# Editing a nanobody against an ArsR family protein

The target was a bacterial regulatory protein of the ArsR family from Maritimibacter.

Target sequence: MTAPDNRTLDLFEALGHPLRLRMVEMMAAVDDLACTTLEAELPIAKSTISYHVKILSQAGLIDVRRDGRWFNYRLRRDVLKDQLTDFAASLDQPRAASDARYSPAGAAGKRAG

Starting nanobody, numbered sequentially along the chain: QVQLQESGGGLVQAGGSLRLSCAASGNISKDALLGWYRQAPGKEREFVASINGDGSTDYADSVKGRFTISRDNAKNTVYLQMNSLKPEDTAVYYCAVGFGLFGRRERGYPYWGQGTQVTVSS

Predicted complex (target, then binder):
Amino acid sequence: MTAPDNRTLDLFEALGHPLRLRMVEMMAAVDDLACTTLEAELPIAKSTISYHVKILSQAGLIDVRRDGRWFNYRLRRDVLKDQLTDFAASLDQPRAASDARYSPAGAAGKRAG
Amino acid sequence: QVQLQESGGGLVQAGGSLRLSCAASGNISKDALLGWYRQAPGKEREFVASINGDGSTDYADSVKGRFTISRDNAKNTVYLQMNSLKPEDTAVYYCAVGFGLFGRRERGYPYWGQGTQVTVSS
């Protein structure tokens, strides 16, 4: 089982694009972001915006709400914060003091679960 | 449709005080990073102050001790109290709303107001 690995990979894949990171930044400052705001502020086609919104949504990072024929986006900041916190905490997993039989090569291979 | 409107600018003598207000319309997150920037004629826009949702603050060295940022989430308003004003504080002051991932960088602020002029005469 590596469900945390899948979520972590999905997280970094979703955020690993300049446009999607910018979209997340725009959503993070507001409770709801109208699709028309993204269209007005980003110099790209509506279909390209929709493609990237879908990637963020499929990664579980945003909620998409339909209001008539318009869309509103909300960052699931609790999800994003929890995933980043969990990733950072995994780097603090206890390990034995430096073992003289091994060179320090980082925290290779140790995972909870 | 985030809209920011600054007010409270004006002409003031050196040593005087002004309080800037920035009213944000709509749906600003209580966790948003609220900031003030300024731009003097012929210069790049520079960071002045910011306040996080938890109330923690950051100030440019040039204003530290003289300026105080605060926020009122119930009114969706951020304030900048400017004391002991100097001629070099003369600038257009901009309110900005963003997310704190990028520190003081303007990249972290997707939403900006129109600006309010502050002029400090000697």
């Amino acid at each position: 089982m590596t469900a945390p690995d899948n979520r972590t990979l999905d997280l970094f894949e979703a955020l690993g694009h300049p446009l999607r990171l910018r979209m997340v930044e725009m959503m993070a400052a507001v409770d709801d972001l109208a699709c028309t705001t993204l269209e007005a502020e980003l110099p790209i086609a509506k279909s390209t915006i929709s493609y990237h919104v879908k990637i963020l949504s499929q990664a579980g990072l945003i909620d998409v709400r339909r209001d008539g024929r318009w869309f509103n986006y909300r960052l699931r900041r609790d999800v994003l914060k929890d995933q980043l916190t969990d990733f950072a905490a995994s780097l603090d997993q206890p390990r034995a003091a430096s073992d003289a039989r091994y060179s320090p090569a980082g925290a290779a291979g140790k995972r909870a679960g | 449709q985030v809209q920011l409107q600054e007010s409270g600018g004006g002409l003031v003598q050196a040593g005087g005080s002004l309080r800037l207000s920035c009213a944000a319309s709509g749906n600003i997150s209580k966790d948003a990073l609220l900031g003030w920037y300024r731009q003097a004629p012929g210069k790049e826009r520079e960071f002045v102050a910011s306040i996080n949702g938890d109330g923690s603050t950051d100030y440019a060295d040039s204003v530290k001790g003289r300026f105080t940022i605060s926020r009122d989430n119930a009114k969706n308003t951020v304030y900048l109290q400017m004391n002991s004003l100097k001629p070099e504080d003369t600038a257009v002051y901009y309110c900005a709303v963003g997310f704190g991932l990028f520190g003081r960088r303007e990249r972290g602020y997707p939403y900006w107001g129109q600006g309010t002029q502050v002029t400090v005469s000697s």

All structures and outcomes here were computed predictions, not laboratory measurements.

## Mutant 1: S29N + F102Y

S29N in CDR1 and F102Y in CDR3 together improved the modelled interface. Binder N29 kept the serine's backbone hydrogen bond with target A29 and its packing against V30, while also reaching target R77 and hydrogen bonding to D31. Binder Y102 lay against target E25 as the phenylalanine had, and added a hydrogen bond to it, chemistry that suits a hydroxyl beside a carboxylate. Either edit could have supplied the gain, and both entered the working design.

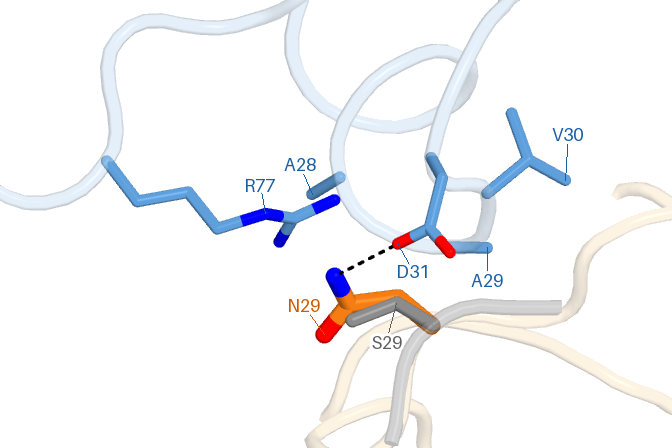
S29N near target A29, V30, D31 and R77, with the old side chain gray, the new one orange and target residues blue. The close-ups each come from a single predicted structure, whose polar contacts are dashed; some don't hold up in repeat predictions, and the text doesn't count them.

## Mutant 2: N29S + R107K

N29S + R107K came out behind in the prediction. The restored serine hydrogen bonded to target R77 but gave up the asparagine's bond to D31. In CDR3, binder R107 had made a backbone hydrogen bond to target R22 despite their like charges, whereas lysine only grazed target E25. Either lost bond may have mattered, and the working design kept N29 and R107.

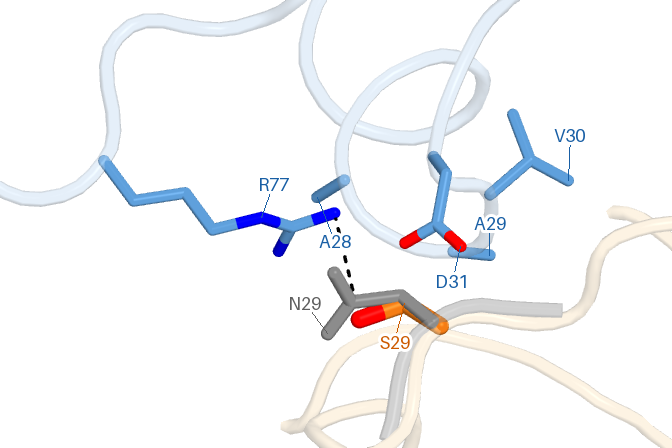
N29S beside target A29, V30, D31 and R77.

## Mutant 3: N27H + Y102K

N27H + Y102K was predicted to weaken binding. Binder N27, in CDR1, had paired backbone to backbone with target D31, and binder Y102 had rested on target E25 and bonded to it. Lysine might seem a natural partner for glutamate, but the mutant could not be placed reliably, so there was no evidence of a salt bridge. Neither edit was kept.

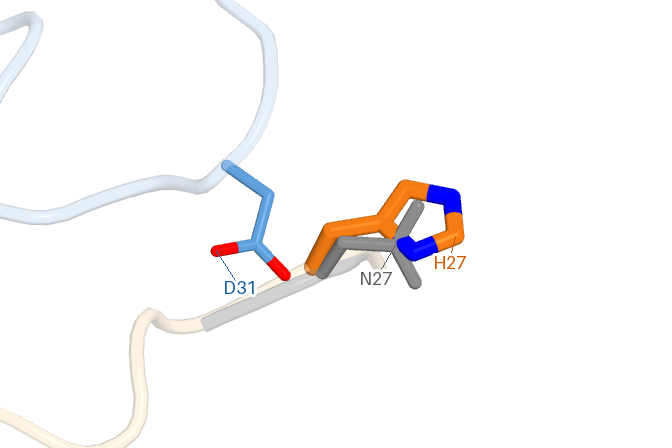
N27H beside target D31.

## Mutant 4: A32K + L101M + Y102L + Y111F

With A32K + L101M + Y102L + Y111F, the modelled interface deteriorated sharply. Binder A32, in CDR1, had sat against target A29, while binder L101 had only brushed target L21 and E25. The tyrosine edits removed the hydroxyls suited to bonding with target E25 and the backbone of target M26. Crowding at position 32 and lost hydrogen bonds were plausible causes, but no dependable pose emerged, and the set was discarded.

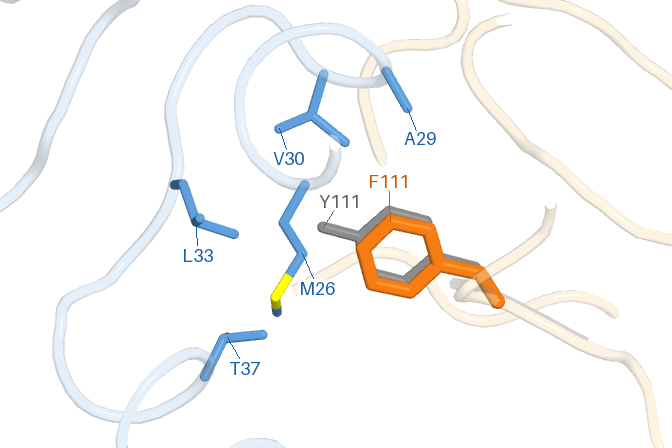
Y111F laid onto the earlier design's pose, near target M26, A29 and V30.

## Mutant 5: A32M + Y102N

A32M + Y102N was expected to hurt badly and was dropped. Methionine put a long side chain where alanine's methyl group had met target A29, and asparagine removed the ring that had covered target E25. Either could have spoiled the fit, although the mutant's position was too uncertain to reveal new contacts.

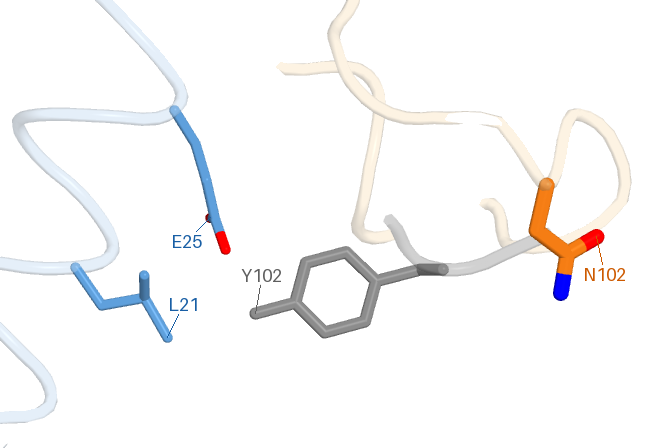
Y102N superimposed on the earlier design's pose, with target L21 and E25.

## Mutant 6: N29D + A32S

N29D + A32S fell far behind in the prediction, leaving the working design unchanged. Neither edit altered size much, yet no convincing complex formed. Aspartate would have brought a negative charge beside target D31, the asparagine's hydrogen bond partner, and serine a polar group against the methyl of target A29. This suggested a mismatch of charge or polarity.

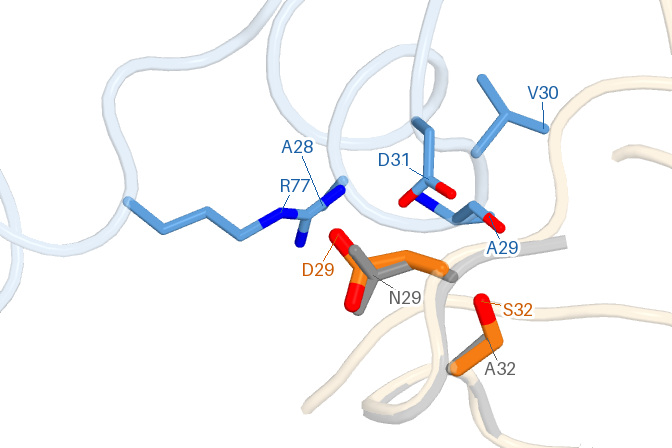
N29D + A32S laid onto the earlier design's pose, near target A29, V30, D31 and R77.

## Mutant 7: G26T + N27R + P110I + Y111W

G26T + N27R + P110I + Y111W was predicted to strengthen binding. In CDR1, T26 packed against target V30, where glycine had made no steady contact, and R27 preserved the backbone pairing with target D31. In CDR3, I110 touched target E25 as well as the proline's partner, M26.

Binder Y111 had bonded to the backbone of target M26 and touched A29 and V30. Tryptophan instead spread across target M26, V30, L33 and T37 and hydrogen bonded to E41. Binder Q1 also gained a backbone hydrogen bond to target T37. Fuller coverage of this largely nonpolar patch probably helped, though no single edit could be credited. All four joined the working design.

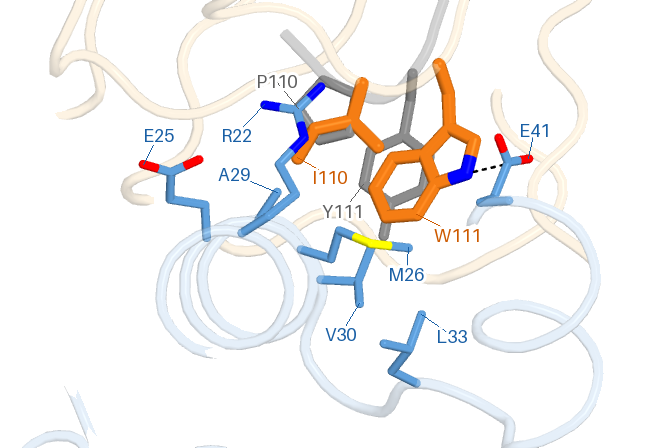
Y111W + P110I among target E25, M26, V30, L33 and E41.

## Mutant 8: T26S + A32F + G98L + W111F

T26S + A32F + G98L + W111F was predicted to be very harmful and was set aside. Binder A32 and G98, the latter in CDR3, had both lain near target A29, where larger side chains may not have fitted. Serine trimmed a residue touching target V30, and phenylalanine lacked the ring NH with which tryptophan could bond to target E41. Without a trustworthy pose, these explanations remained tentative.

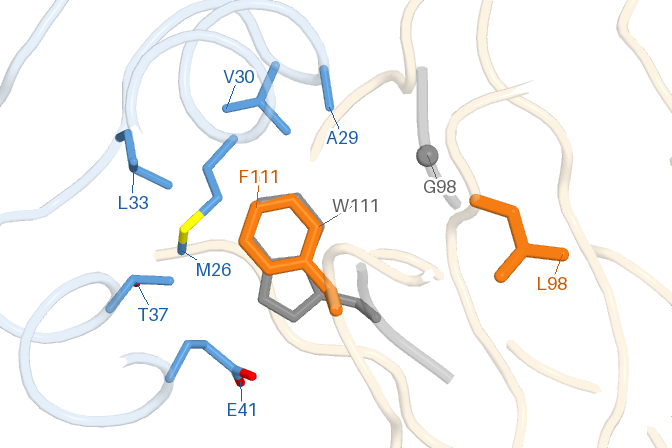
W111F + G98L with target M26, A29, V30 and E41.

## Mutant 9: V97F + G98W + Y109D + W111Y

The CDR3 edits V97F + G98W + Y109D + W111Y made the modelled interface much worse, and none was retained. Binder V97 and G98 had only skimmed target A29, as binder Y109 had target R22. Aromatic rings and an opposite charge might have developed these faint contacts, but the mutant found no reliable placement. Excess bulk or the loss of W111's broad packing may have been responsible.

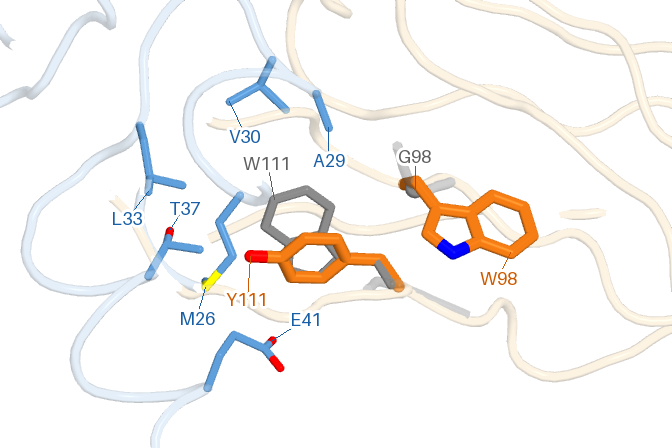
W111Y + G98W overlaid on the earlier design's pose, near target M26, A29, V30 and E41.

## Mutant 10: A32N + W111K

The prediction put A32N + W111K far behind the working design, which stayed as it was. Lysine could in principle pair with target E41, but it would poorly replace a flat ring lying across target M26, V30 and L33. Asparagine added size and polarity next to target A29. The new contacts could not be established.

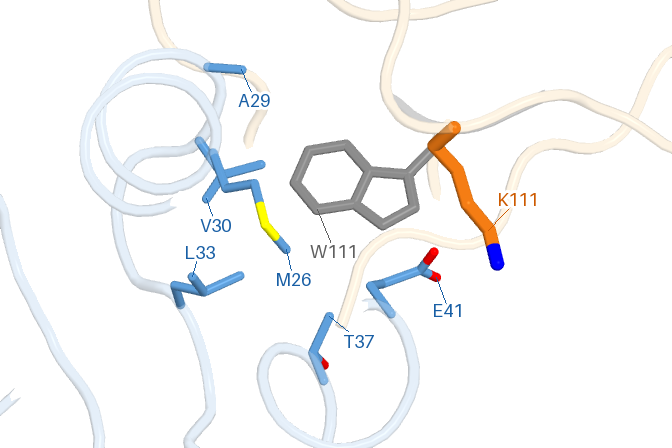
W111K laid onto the earlier design's pose, with target M26, V30, L33 and E41.

## Mutant 11: G98L + I110Y

G98L + I110Y was predicted to weaken binding greatly and was rejected. Neither new side chain held a steady contact, so the isoleucine's packing against target E25 and M26 was gone. Binder F99 shifted from target A28 to M26, and binder Y102 left target E25. New contacts from binder Y109 to target R22 and from binder W111 to target A29 did not compensate. The larger residues appeared to have changed how CDR3 sat on the target helix.

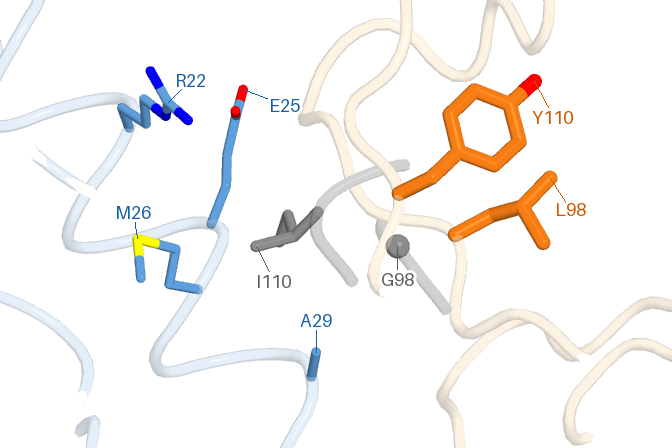
I110Y + G98L with target R22, E25, M26 and A29.

## Mutant 12: T26S + I110R

The modelled interface deteriorated markedly with T26S + I110R. Serine kept only a trace of the threonine's contact with target V30. Arginine still reached target E25 and M26, but brought its positive charge close to target R22. Binder R107 lost its backbone bond to that residue, and binder W111 lost its V30 packing and E41 bond. Repulsion and these losses probably outweighed new contacts from binder V2, N29 and V97, and the working design kept T26 and I110.

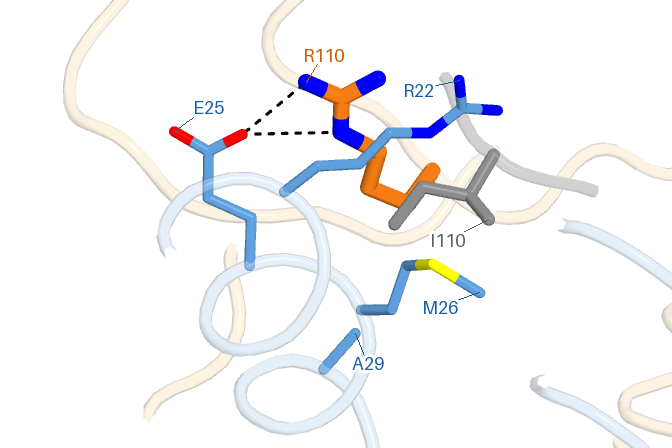
I110R beside target R22, E25 and M26.

## Mutant 13: R27Y + N29T + F99V + Y109H

R27Y + N29T + F99V + Y109H was expected to hurt severely and was not carried forward. Binder R27 and N29 had held CDR1 against the backbone of target D31 and A29, binder F99 had leaned on target A28, and binder Y109 had scarcely met target R22. The short, branched threonine and valine may have lacked the necessary reach, but the pose was too uncertain to tell.

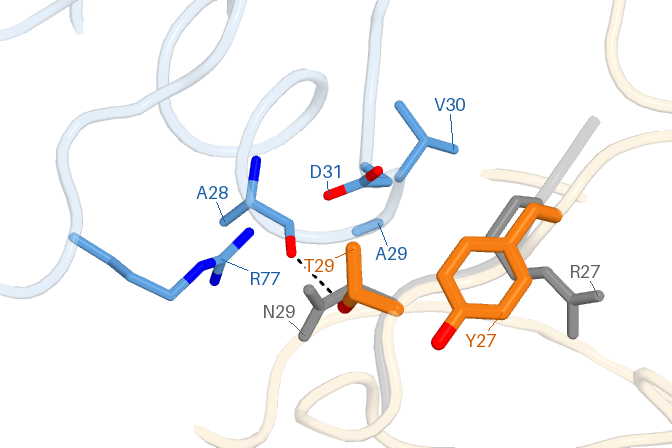
N29T + R27Y near target A29, V30, D31 and R77.

## Mutant 14: R107Y + G108Q

R107Y + G108Q came out ahead in the prediction, and both edits entered the working design. Tyrosine gave up the arginine's backbone bond to target R22 and only grazed that residue, but it also removed a close pairing of positive charges. Binder position 108 had no steady contact before or after. Meanwhile, binder Y102 lost its contacts with target E25, and binder W111 no longer touched target T37. Relief of repulsion was a possible reason for the gain, which the contacts otherwise did not explain.

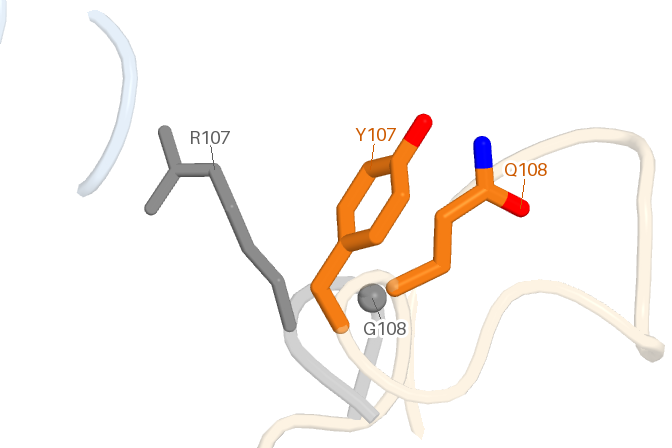
R107Y + G108Q, with no target residue near enough to be drawn.

## Mutant 15: N29R + F99V

N29R + F99V was predicted to be highly harmful, and neither edit was adopted. In the working design, N29 now hydrogen bonded to both target D31 and R77, and F99 lay against target E25 and A28. A neutral amide can serve both an acid and a base, whereas arginine might have repelled R77. Valine offered less packing surface than phenylalanine. No credible pose was available to separate these effects.

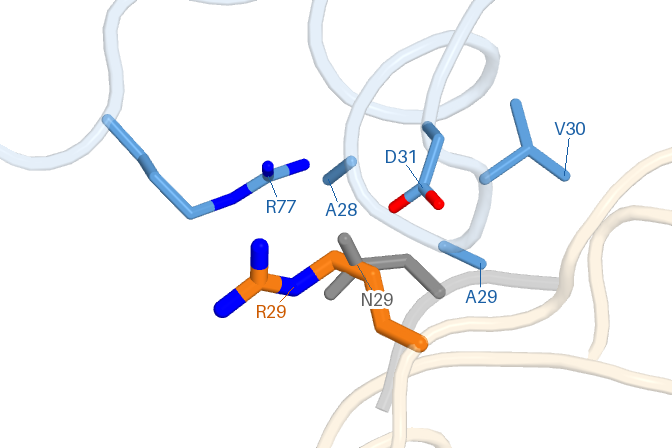
N29R beside target A29, V30, D31 and R77.

## Mutant 16: T26G + F99L

T26G + F99L came out far behind in the prediction and was discarded. Leucine kept the phenylalanine's partners, target E25 and A28, but glycine lost the contact with target V30. Binder V2 now touched V30, while binder W111 left it and met target E41 without a hydrogen bond. Mutant 12 had shown similar changes, suggesting that T26 helped seat the tryptophan, although a cost from F99L could not be excluded.

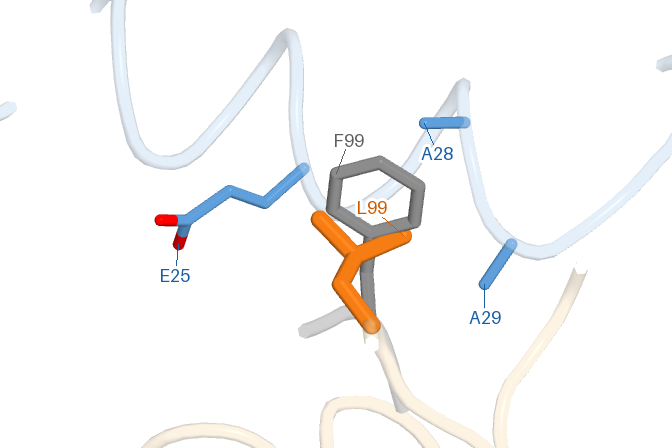
F99L against target E25, A28 and A29.

## The resulting design

Mutant 14 was the best design overall and was predicted to be far better than the start. It carried G26T + N27R + S29N + F102Y + R107Y + G108Q + P110I + Y111W.

Final sequence: QVQLQESGGGLVQAGGSLRLSCAASTRINKDALLGWYRQAPGKEREFVASINGDGSTDYADSVKGRFTISRDNAKNTVYLQMNSLKPEDTAVYYCAVGFGLYGRREYQYIWWGQGTQVTVSS

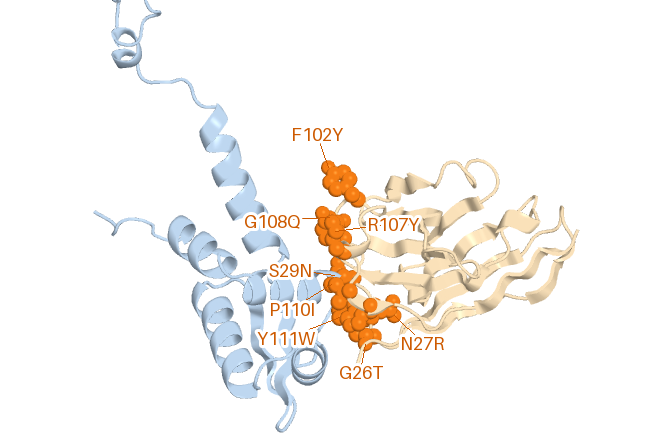
The whole final complex, with the target pale blue, the binder pale orange and side chains that differ from the start as orange spheres.

## What this target wants from a binder

Because edits always came in groups, the preferences at individual positions were inferences. In CDR1, the predictions favored backbone pairing from binder positions 27 and 29 to target D31 and A29, with a neutral asparagine at 29 bridging target D31 and R77. They also favored threonine at 26 against target V30 and a small alanine at 32 against target A29.

In CDR3, they favored hydrophobic packing: phenylalanine at 99 on target E25 and A28, isoleucine at 110 on target E25 and M26, and tryptophan at 111 covering target M26, V30 and L33 while bonding to E41. Tyrosine stayed at 102, although its contact with the target did not persist.

The changes to avoid, according to the predictions, were added bulk at binder positions 32 and 98, smaller side chains at 26, 99 and 111, either charge at 29, tyrosine at 110, and positive charge close to target R22.